The target is a flavodoxin-like domain-containing protein from Companilactobacillus: MGLYLWEEKHMKSIVIYFSESGNTKKAAQFIAQETHSDIDELKPIKPYPDNYDQLVERSGDEIDNNIHPEIDKNLNFSDYNVIYLGYPTWYHRTPMIIDSFFDTYDLSSKTIIPFTTTYSSEFDESKPFIEKIASTKNVTLSPGFRANSNTEIKKYLAK

The starting binder is a nanobody: EVQLVESGGGLVQPGGSLTLSCAASGSTSSIFPMAWYRQAPGKKRELVAGITRGGRTDYADSVKGRFTISRDNAKNSVYLQMNSLRAEDTAVYYCAVLYLDDYGRDHWGQGTLVTVSS

Predicted complex (target, then binder):
């Protein structure tokens, strides 16, 4: 038998994403489809406003004051080895809810594959921030990618 | 609410130069990422150049070596120096403030037309 069943078990994965514009949700859905992963959304207990200017004000306040918005602890990661973690690039960094995710869940020994949606930025804009968060946790951070199109997603997944 | 006003567009011959300016005003007192986009007739809007809060620049391949983005934080302004202009550079040029980069287009000005023609 040239293929070990343990590799299939070690490839059980989930896509966890935060999205306000819908762009990251769309990317997360395609990644979950292509990787046969489960999928779930990170949502703050206090929803972000729909109005763009109010969203800018709240997200800016979170960054300026190091506010980690509260999220529900309703997910169980014991069955997953790999987490695709999706977020929009905000203020050239990760949104503060990504800090909340790592605060709320013990992700020890998991592999984290970050992906971001942008309009013009590359993954490099948010990369230092996800690296800093991950460096304080017992996780393996895989190379991340920009997920602005199905073509970009397929290119990453083909590696 | 941020207001963006582009200026400096016009008619120029191939090989010529123009400087575009974008002034940001309103409730923004912070230094934010800014970018120039362009849209030629019948084409999608495309990124031309961006500048981060820290001053790092990025350019579309089609303009590298010919265009330079810069900013003046005291004036809350961004500039695009366009040299060695070509007919393919003809477009409406927009500046943008990219607070939430993933949204991209919510905060751009009315645009300024650049026409490159003999």
């Amino acid at each position: 038998m040239g293929l070990y069943l343990w590799e299939e078990k070690h490839m059980k994965s989930i896509v966890i994403y935060f999205s306000e514009s819908g762009n990251t949700k769309k990317a997360a859905q395609f990644i979950a489809q292509e990787t046969h992963s489960d999928i779930d959304e990170l949502k703050p207990i206090k929803p972000y406003p729909d109005n763009y200017d109010q969203l800018v004000e709240r997200s800016g306040d979170e960054i300026d004051n190091n506010i980690h918005p509260e999220i529900d602890k309703n997910l169980n990661f014991s069955d997953y080895n790999v987490i695709y973690l999706g977020y929009p690039t905000w203020y050239h960094r990760t949104p503060m809810i990504i800090d909340s995710f790592f605060d709320t869940y013990d992700l020890s020994s998991k592999t984290i594959i970050p992906f971001t949606t942008t309009y013009s930025s590359e993954f490099d804009e948010s990369k230092p921030f996800i690296e800093k968060i991950a460096s304080t946790k017992n996780v393996t951070l895989s190379p991340g990618f920009r997920a602005n199109s199905n073509t970009e997603i397929k290119k990453y997944l083909a590696k | 609410e941020v207001q963006l006003v582009e200026s400096g567009g016009g008619l120029v011959q191939p090989g010529g130069s123009l400087t575009l300016s974008c002034a940001a005003s309103g409730s923004t007192s912070s230094i934010f990422p800014m970018a120039w986009y362009r849209q030629a007739p019948g084409k999608k809007r495309e990124l031309v150049a961006g500048i981060t809060r820290g001053g790092r620049t990025d350019y579309a391949d089609s303009v590298k070596g010919r265009f330079t983005i810069s900013r003046d934080n005291a004036k809350n302004s961004v500039y695009l120096q366009m040299n060695s202009l070509r007919a393919e550079d003809t477009a409406v040029y927009y500046c943008a403030v990219l607070y939430l980069d993933d949204y991209g287009r919510d905060h751009w000005g009315q645009g300024t037309l650049v026409t490159v023609s003999s």

The site combines a helical stretch of the target, from Tyr52 to Asp64, with loops around Ser21, Tyr91 and Tyr119. Numbering runs sequentially along each chain, not by an antibody scheme, and all substitutions are in the binder's CDR loops. Every structure and binding effect here is computed rather than measured.

## Design 1: Leu100Trp and His107Phe

The starting nanobody has no reliably modelled pose, so its contacts are unknown. What happens when Leu100Trp and His107Phe put large hydrophobic rings into CDR3?

Prediction: The pair is expected to hurt binding. The pose stays uncertain, leaving no contacts to explain why.

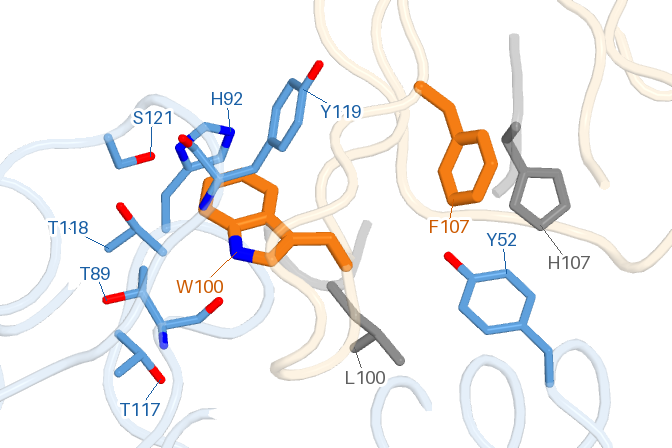
Leu100Trp and His107Phe near target Tyr52, His92 and Tyr119, with old side chains gray, new ones orange and target residues blue. The close-ups each come from a single predicted structure, whose polar contacts are dashed; the text counts only contacts that most of the models share.

## Design 2: Phe32Met and Leu100Thr

Still without known contacts, how does the starting sequence respond to a flexible chain in CDR1, Phe32Met, and a small polar one in CDR3, Leu100Thr?

Prediction: The effect on binding is computed to be unfavorable. Again no dependable pose emerges, and neither substitution can be singled out.

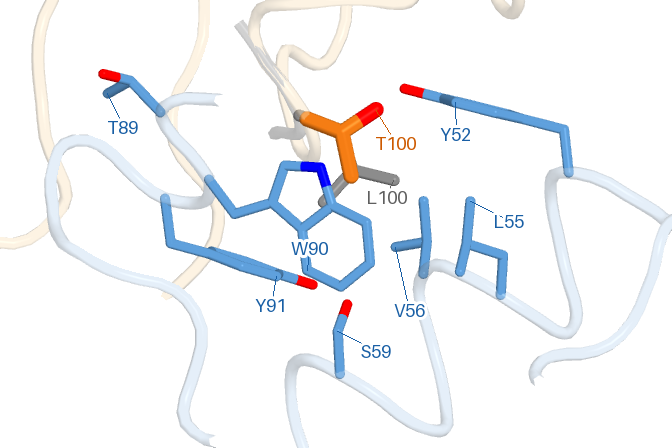
Leu100Thr with target Tyr52, Leu55, Trp90 and Tyr91.

## Design 3: Leu98Ile

Leu98 in CDR3 likewise has no known partner. Does it matter if Leu98Ile moves its branch closer to the backbone?

Prediction: This design scores above the start and becomes the parent sequence, the base for further substitutions. A credible pose appears, with Ile98 against target His92. Branching near the backbone favors extended conformations, which may help organize CDR3.

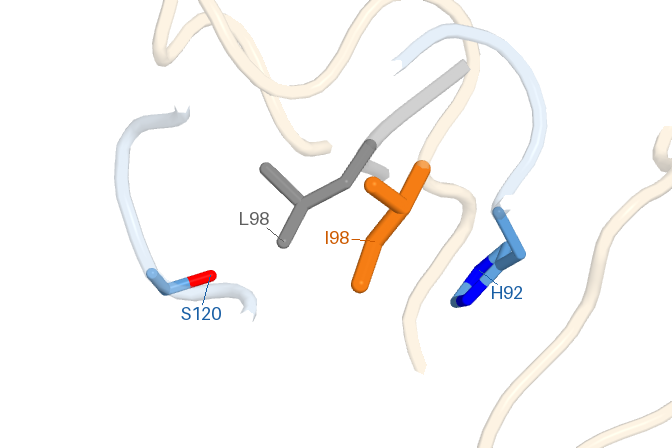
Leu98Ile with target His92 and Ser120.

## Design 4: Leu100Ile and Arg105Lys

In CDR3, Leu100 now nestles among target Tyr52, Leu55, Val56, Trp90 and Tyr91, while Arg105 leans on Tyr52. What comes of the conservative pair Leu100Ile and Arg105Lys?

Prediction: The predicted effect is strongly negative, and the nanobody can no longer be placed reliably. Disturbing two neighbors of target Tyr52 at once may be responsible, but there are no new contacts to check.

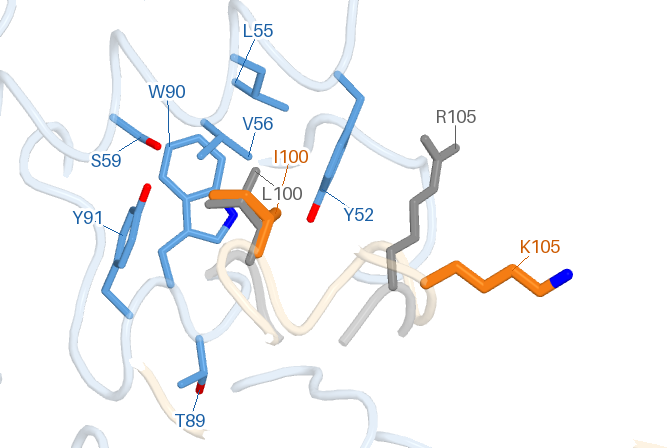
Leu100Ile and Arg105Lys with target Tyr52, Leu55, Trp90 and Tyr91.

## Design 5: Pro33Ile and Leu100Ile

Pro33 in CDR1 touches target Tyr91 and His92, and Leu100 occupies the same hydrophobic patch as before. What if Leu100Ile comes with Pro33Ile?

Prediction: The pair is predicted to boost binding greatly, and both substitutions join the parent sequence. Ile33 touches target Tyr91 alone. Ile100 keeps the patch except Val56, and its backbone hydrogen-bonds to target Tyr52.

Binder Phe32 gains contact with target Gly60, Ile63 and Asp64, although Tyr99 leaves target Val56 and Tyr91, and Asp101 loses a hydrogen bond to target Tyr119. Removing proline may let CDR1 settle against the helix, but neither substitution is tested alone.

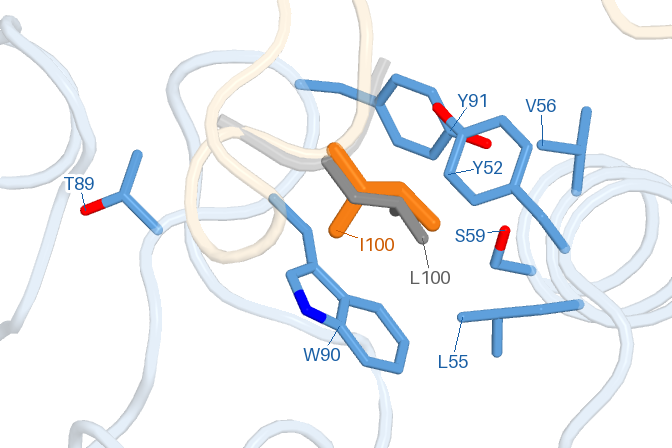
Leu100Ile with target Tyr52, Leu55, Val56, Trp90 and Tyr91.

## Design 6: Tyr99Val and Arg105Lys

Within CDR3, Tyr99 rests on target Tyr52, and Arg105 now only grazes target Tyr119. How do the smaller side chains of Tyr99Val and Arg105Lys fare?

Prediction: They are expected to help binding, and both are carried forward. Val99 forms a backbone-to-backbone hydrogen bond with target Tyr91, as Asp102 does with target Thr89. Lys105 lies against target Tyr119, and Ile100 reaches target Val56. Valine's preference for extended backbones may encourage this pairing. Both substitutions from design 4 are now in the parent sequence, suggesting that context matters.

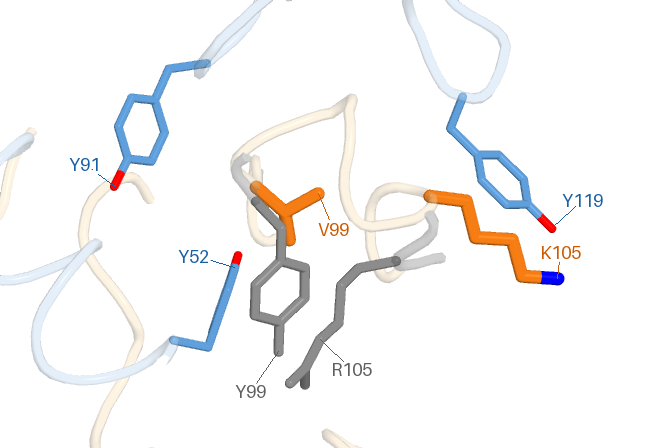
Tyr99Val and Arg105Lys with target Tyr52, Tyr91 and Tyr119.

## Design 7: Ser30Val and Asp101Ser

Ser30 in CDR1 touches target Tyr52 and Val56 and hydrogen-bonds to Asp53. Asp101 in CDR3 hydrogen-bonds to target Thr89, Tyr119 and Ser121. What do Ser30Val and Asp101Ser do?

Prediction: Computed binding is about the same, so the parent sequence stays. Val30 contacts target Asp53, Val56 and Glu57, while Ser101 bonds to the backbone of target Thr89. Hydrogen bonds to target Asn23, Tyr52, Asp53, Tyr119 and Ser121 disappear. New contacts, including binder Asp102 against target Ser21, may compensate.

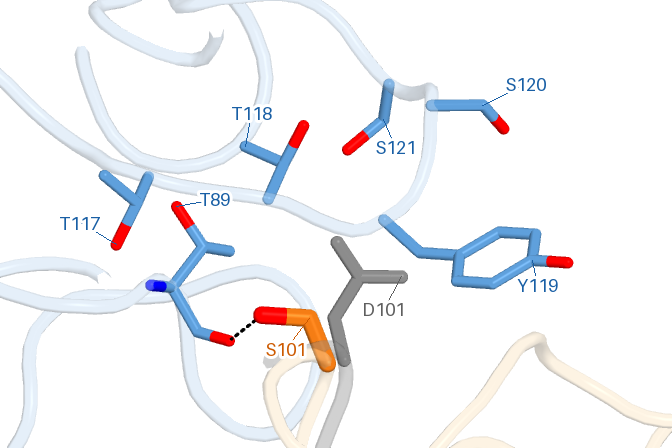
Asp101Ser with target Thr89, Thr118, Tyr119 and Ser121.

## Design 8: Tyr103Leu

Tyr103 in CDR3 lies against target Ser21, Tyr52 and Leu55. What happens when Tyr103Leu removes its ring?

Prediction: The predicted effect is neutral, and the substitution is not kept. Leu103 touches only target Tyr52, and Ile100 loses its backbone bond to that residue. The ring's extra contacts seem to contribute little.

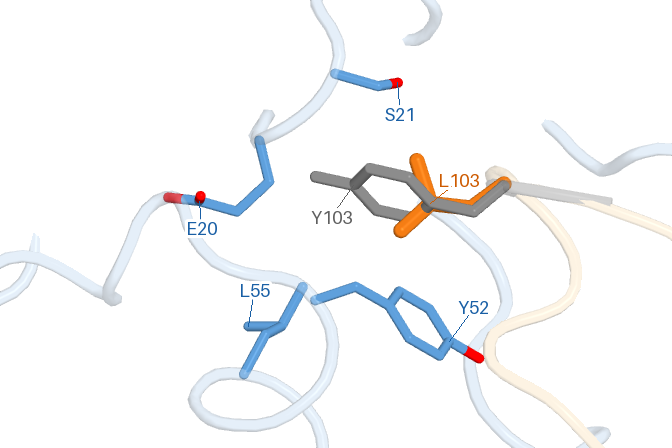
Tyr103Leu with target Glu20, Ser21, Tyr52 and Leu55.

## Design 9: Val99Trp

Val99 in CDR3 meets target Tyr91 through its backbone. How does a much larger side chain, Val99Trp, fare here?

Prediction: It scores below the parent sequence. Trp99 keeps the backbone bond and adds contact with target Tyr52, but Ser30 loses packing against target Asp53 and Val56, and Ile100 also leaves Val56. The bulky ring may push its neighbors off the helix.

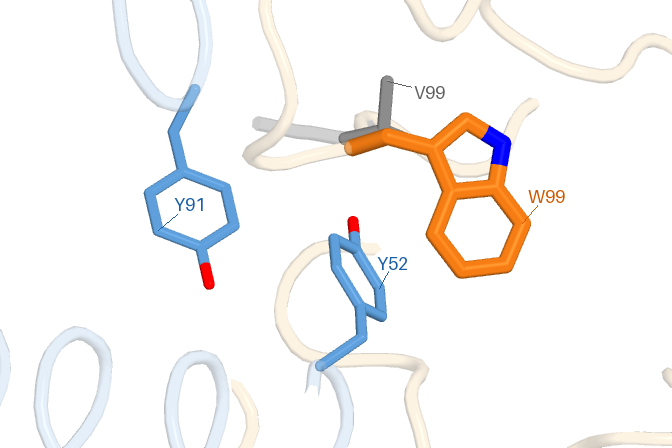
Val99Trp with target Tyr52 and Tyr91.

## Design 10: Ile100Leu and Asp106Phe

Ile100 fills the hydrophobic patch and bonds to target Tyr52 through its backbone, while Asp106, also in CDR3, hydrogen-bonds to target His92. What follows from Ile100Leu with Asp106Phe?

Prediction: The pair is predicted to diminish binding sharply. Leu100 touches the same patch, Phe106 rests on target His92, and Asp102 gains packing with target Asn23, but both hydrogen bonds are gone. Their loss is a plausible cause, though each substitution's share is unknown.

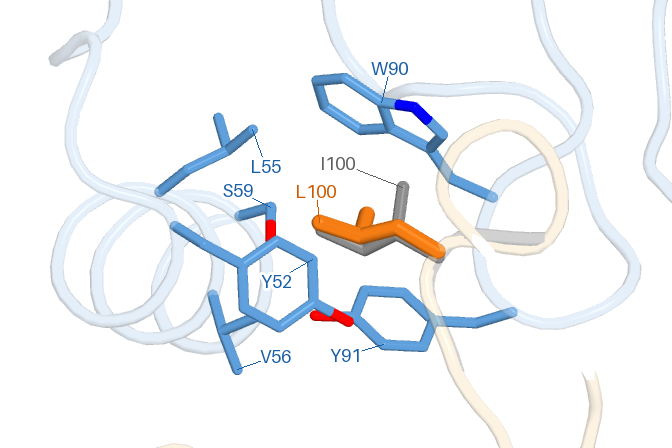
Ile100Leu with target Tyr52, Leu55, Val56, Trp90 and Tyr91.

## Design 11: Ile98Pro and Asp101Glu

Ile98 touches target Tyr91 and His92, and Asp101 links target Thr89 with the Tyr119 loop. How does CDR3 take a rigid ring, Ile98Pro, and a longer acid, Asp101Glu?

Prediction: The design scores about level with the parent sequence, which is retained. Pro98 keeps both partners, and Glu101 bonds to the target backbone from Tyr119 to Ser121. Gains elsewhere at target Ser21 and His92 may balance losses at Tyr52, Asp53 and Val56.

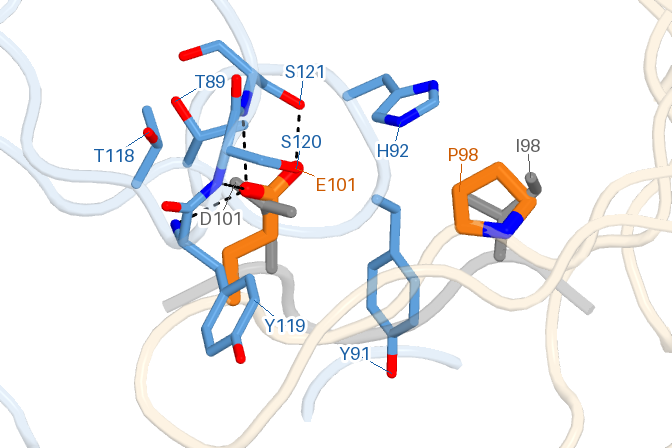
Ile98Pro and Asp101Glu with target Tyr91, His92, Tyr119 and Ser121.

## Design 12: Phe32Pro and Val99Leu

Phe32 in CDR1 spans target Gly60, Ile63, Asp64 and Tyr91, while Val99 in CDR3 pairs with the backbone of Tyr91. What is the effect of Phe32Pro with Val99Leu?

Prediction: It is computed to be highly unfavorable, and the pose becomes uncertain. Proline removes a broad aromatic surface and constrains the backbone, which could unseat CDR1, though Leu99 may also contribute.

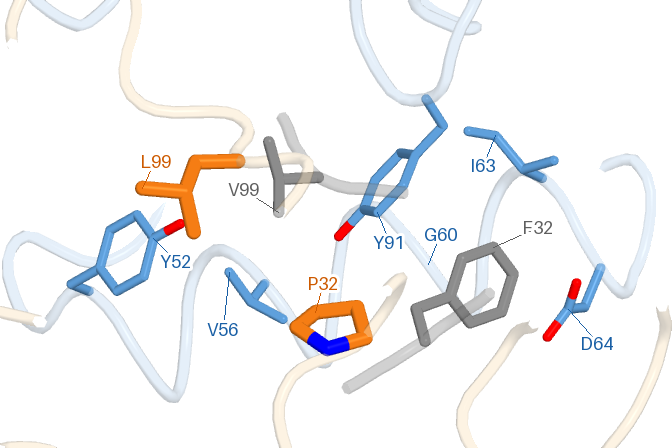
Phe32Pro and Val99Leu with target Tyr52, Gly60, Ile63, Asp64 and Tyr91.

## Design 13: Tyr103Phe

Binder Tyr103 contacts target Ser21, Tyr52 and Leu55. Does removing just its hydroxyl, with Tyr103Phe, make a difference?

Prediction: Binding is expected to be essentially unchanged, and the parent sequence stands. Phe103 keeps those contacts and adds target Glu20, so the hydroxyl appears dispensable.

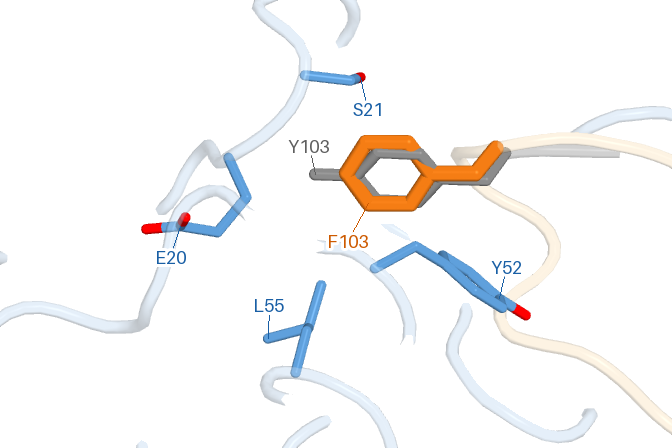
Tyr103Phe with target Glu20, Ser21, Tyr52 and Leu55.

## Design 14: Phe32Leu and Tyr103Lys

Binder Phe32 bridges the target's helix and Tyr91, and binder Tyr103 sits by target Ser21, Tyr52 and Leu55. What if Phe32Leu and Tyr103Lys replace both rings?

Prediction: This design scores far below the parent sequence, with no trustworthy pose. Leucine may be too small for the bridge, or lysine's charge may suit its hydrophobic neighbors poorly.

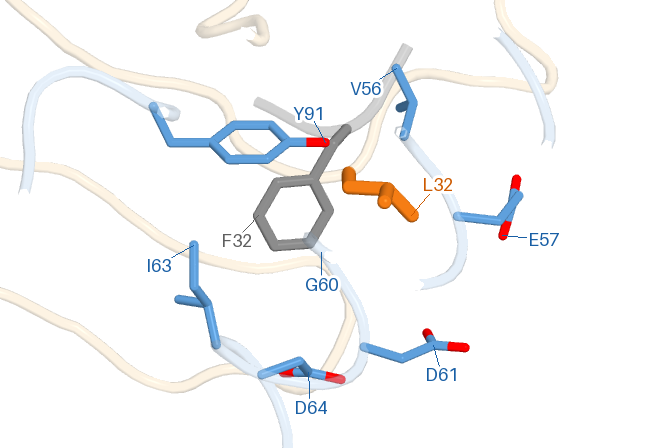
Phe32Leu with target Gly60, Ile63, Asp64 and Tyr91.

## Design 15: Phe32Tyr and Tyr103His

The same binder rings, Phe32 by target Ile63 and Tyr103 by target Leu55, can also become more polar while staying aromatic. How do Phe32Tyr and Tyr103His fare?

Prediction: They are expected to hurt binding badly. Yet Tyr32 keeps its packing and adds hydrogen bonds to target Asp64 and the Gly60 backbone, while His103 touches the same residues as Phe103 did. The contacts do not explain the result, although stripping water from polar groups may cost more than the new bonds repay.

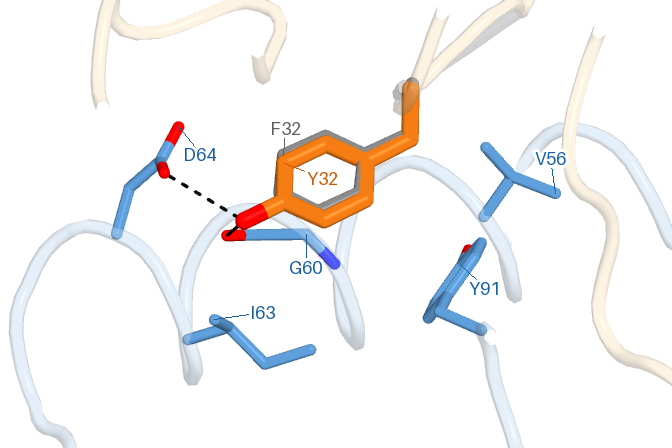
Phe32Tyr with target Gly60, Ile63, Asp64 and Tyr91.

## What this target wants

The best predicted binder is design 6, which scores far above the start and carries Pro33Ile, Leu98Ile, Tyr99Val, Leu100Ile and Arg105Lys: EVQLVESGGGLVQPGGSLTLSCAASGSTSSIFIMAWYRQAPGKKRELVAGITRGGRTDYADSVKGRFTISRDNAKNSVYLQMNSLRAEDTAVYYCAVIVIDDYGKDHWGQGTLVTVSS

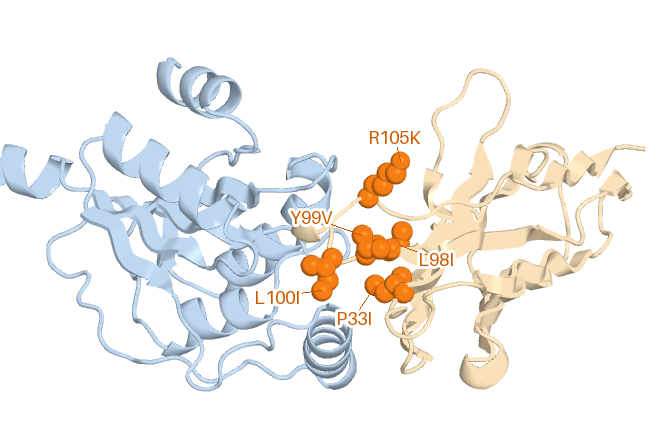
The whole complex, with the target pale blue, the binder pale orange and side chains that differ from the start as orange spheres.

The predictions favor a CDR3 whose backbone pairs with target Thr89 and Tyr91, with compact, branched side chains at binder positions 98 to 100. Ile100 fills the patch around target Tyr52 and Trp90, while Ile33 and Lys105 rest on target Tyr91 and Tyr119 respectively. Of the retained substitutions, only Leu98Ile shows its benefit alone.

They also favor keeping binder Phe32 against the helix and Asp106 bonded to target His92, though these are only ever replaced alongside another residue. Binder Asp102, never varied, supplies hydrogen bonds to target Ser21, Asn23 and Thr117. There is more freedom at binder position 103, which accepts leucine or phenylalanine. In the pairs tried, position 101 also takes serine or glutamate, 30 takes valine and 98 takes proline.

The predictions argue against a bulky ring at binder position 99 and, less certainly, against lysine or histidine at 103. Extra contacts or hydrogen bonds alone are no guarantee of better predicted binding.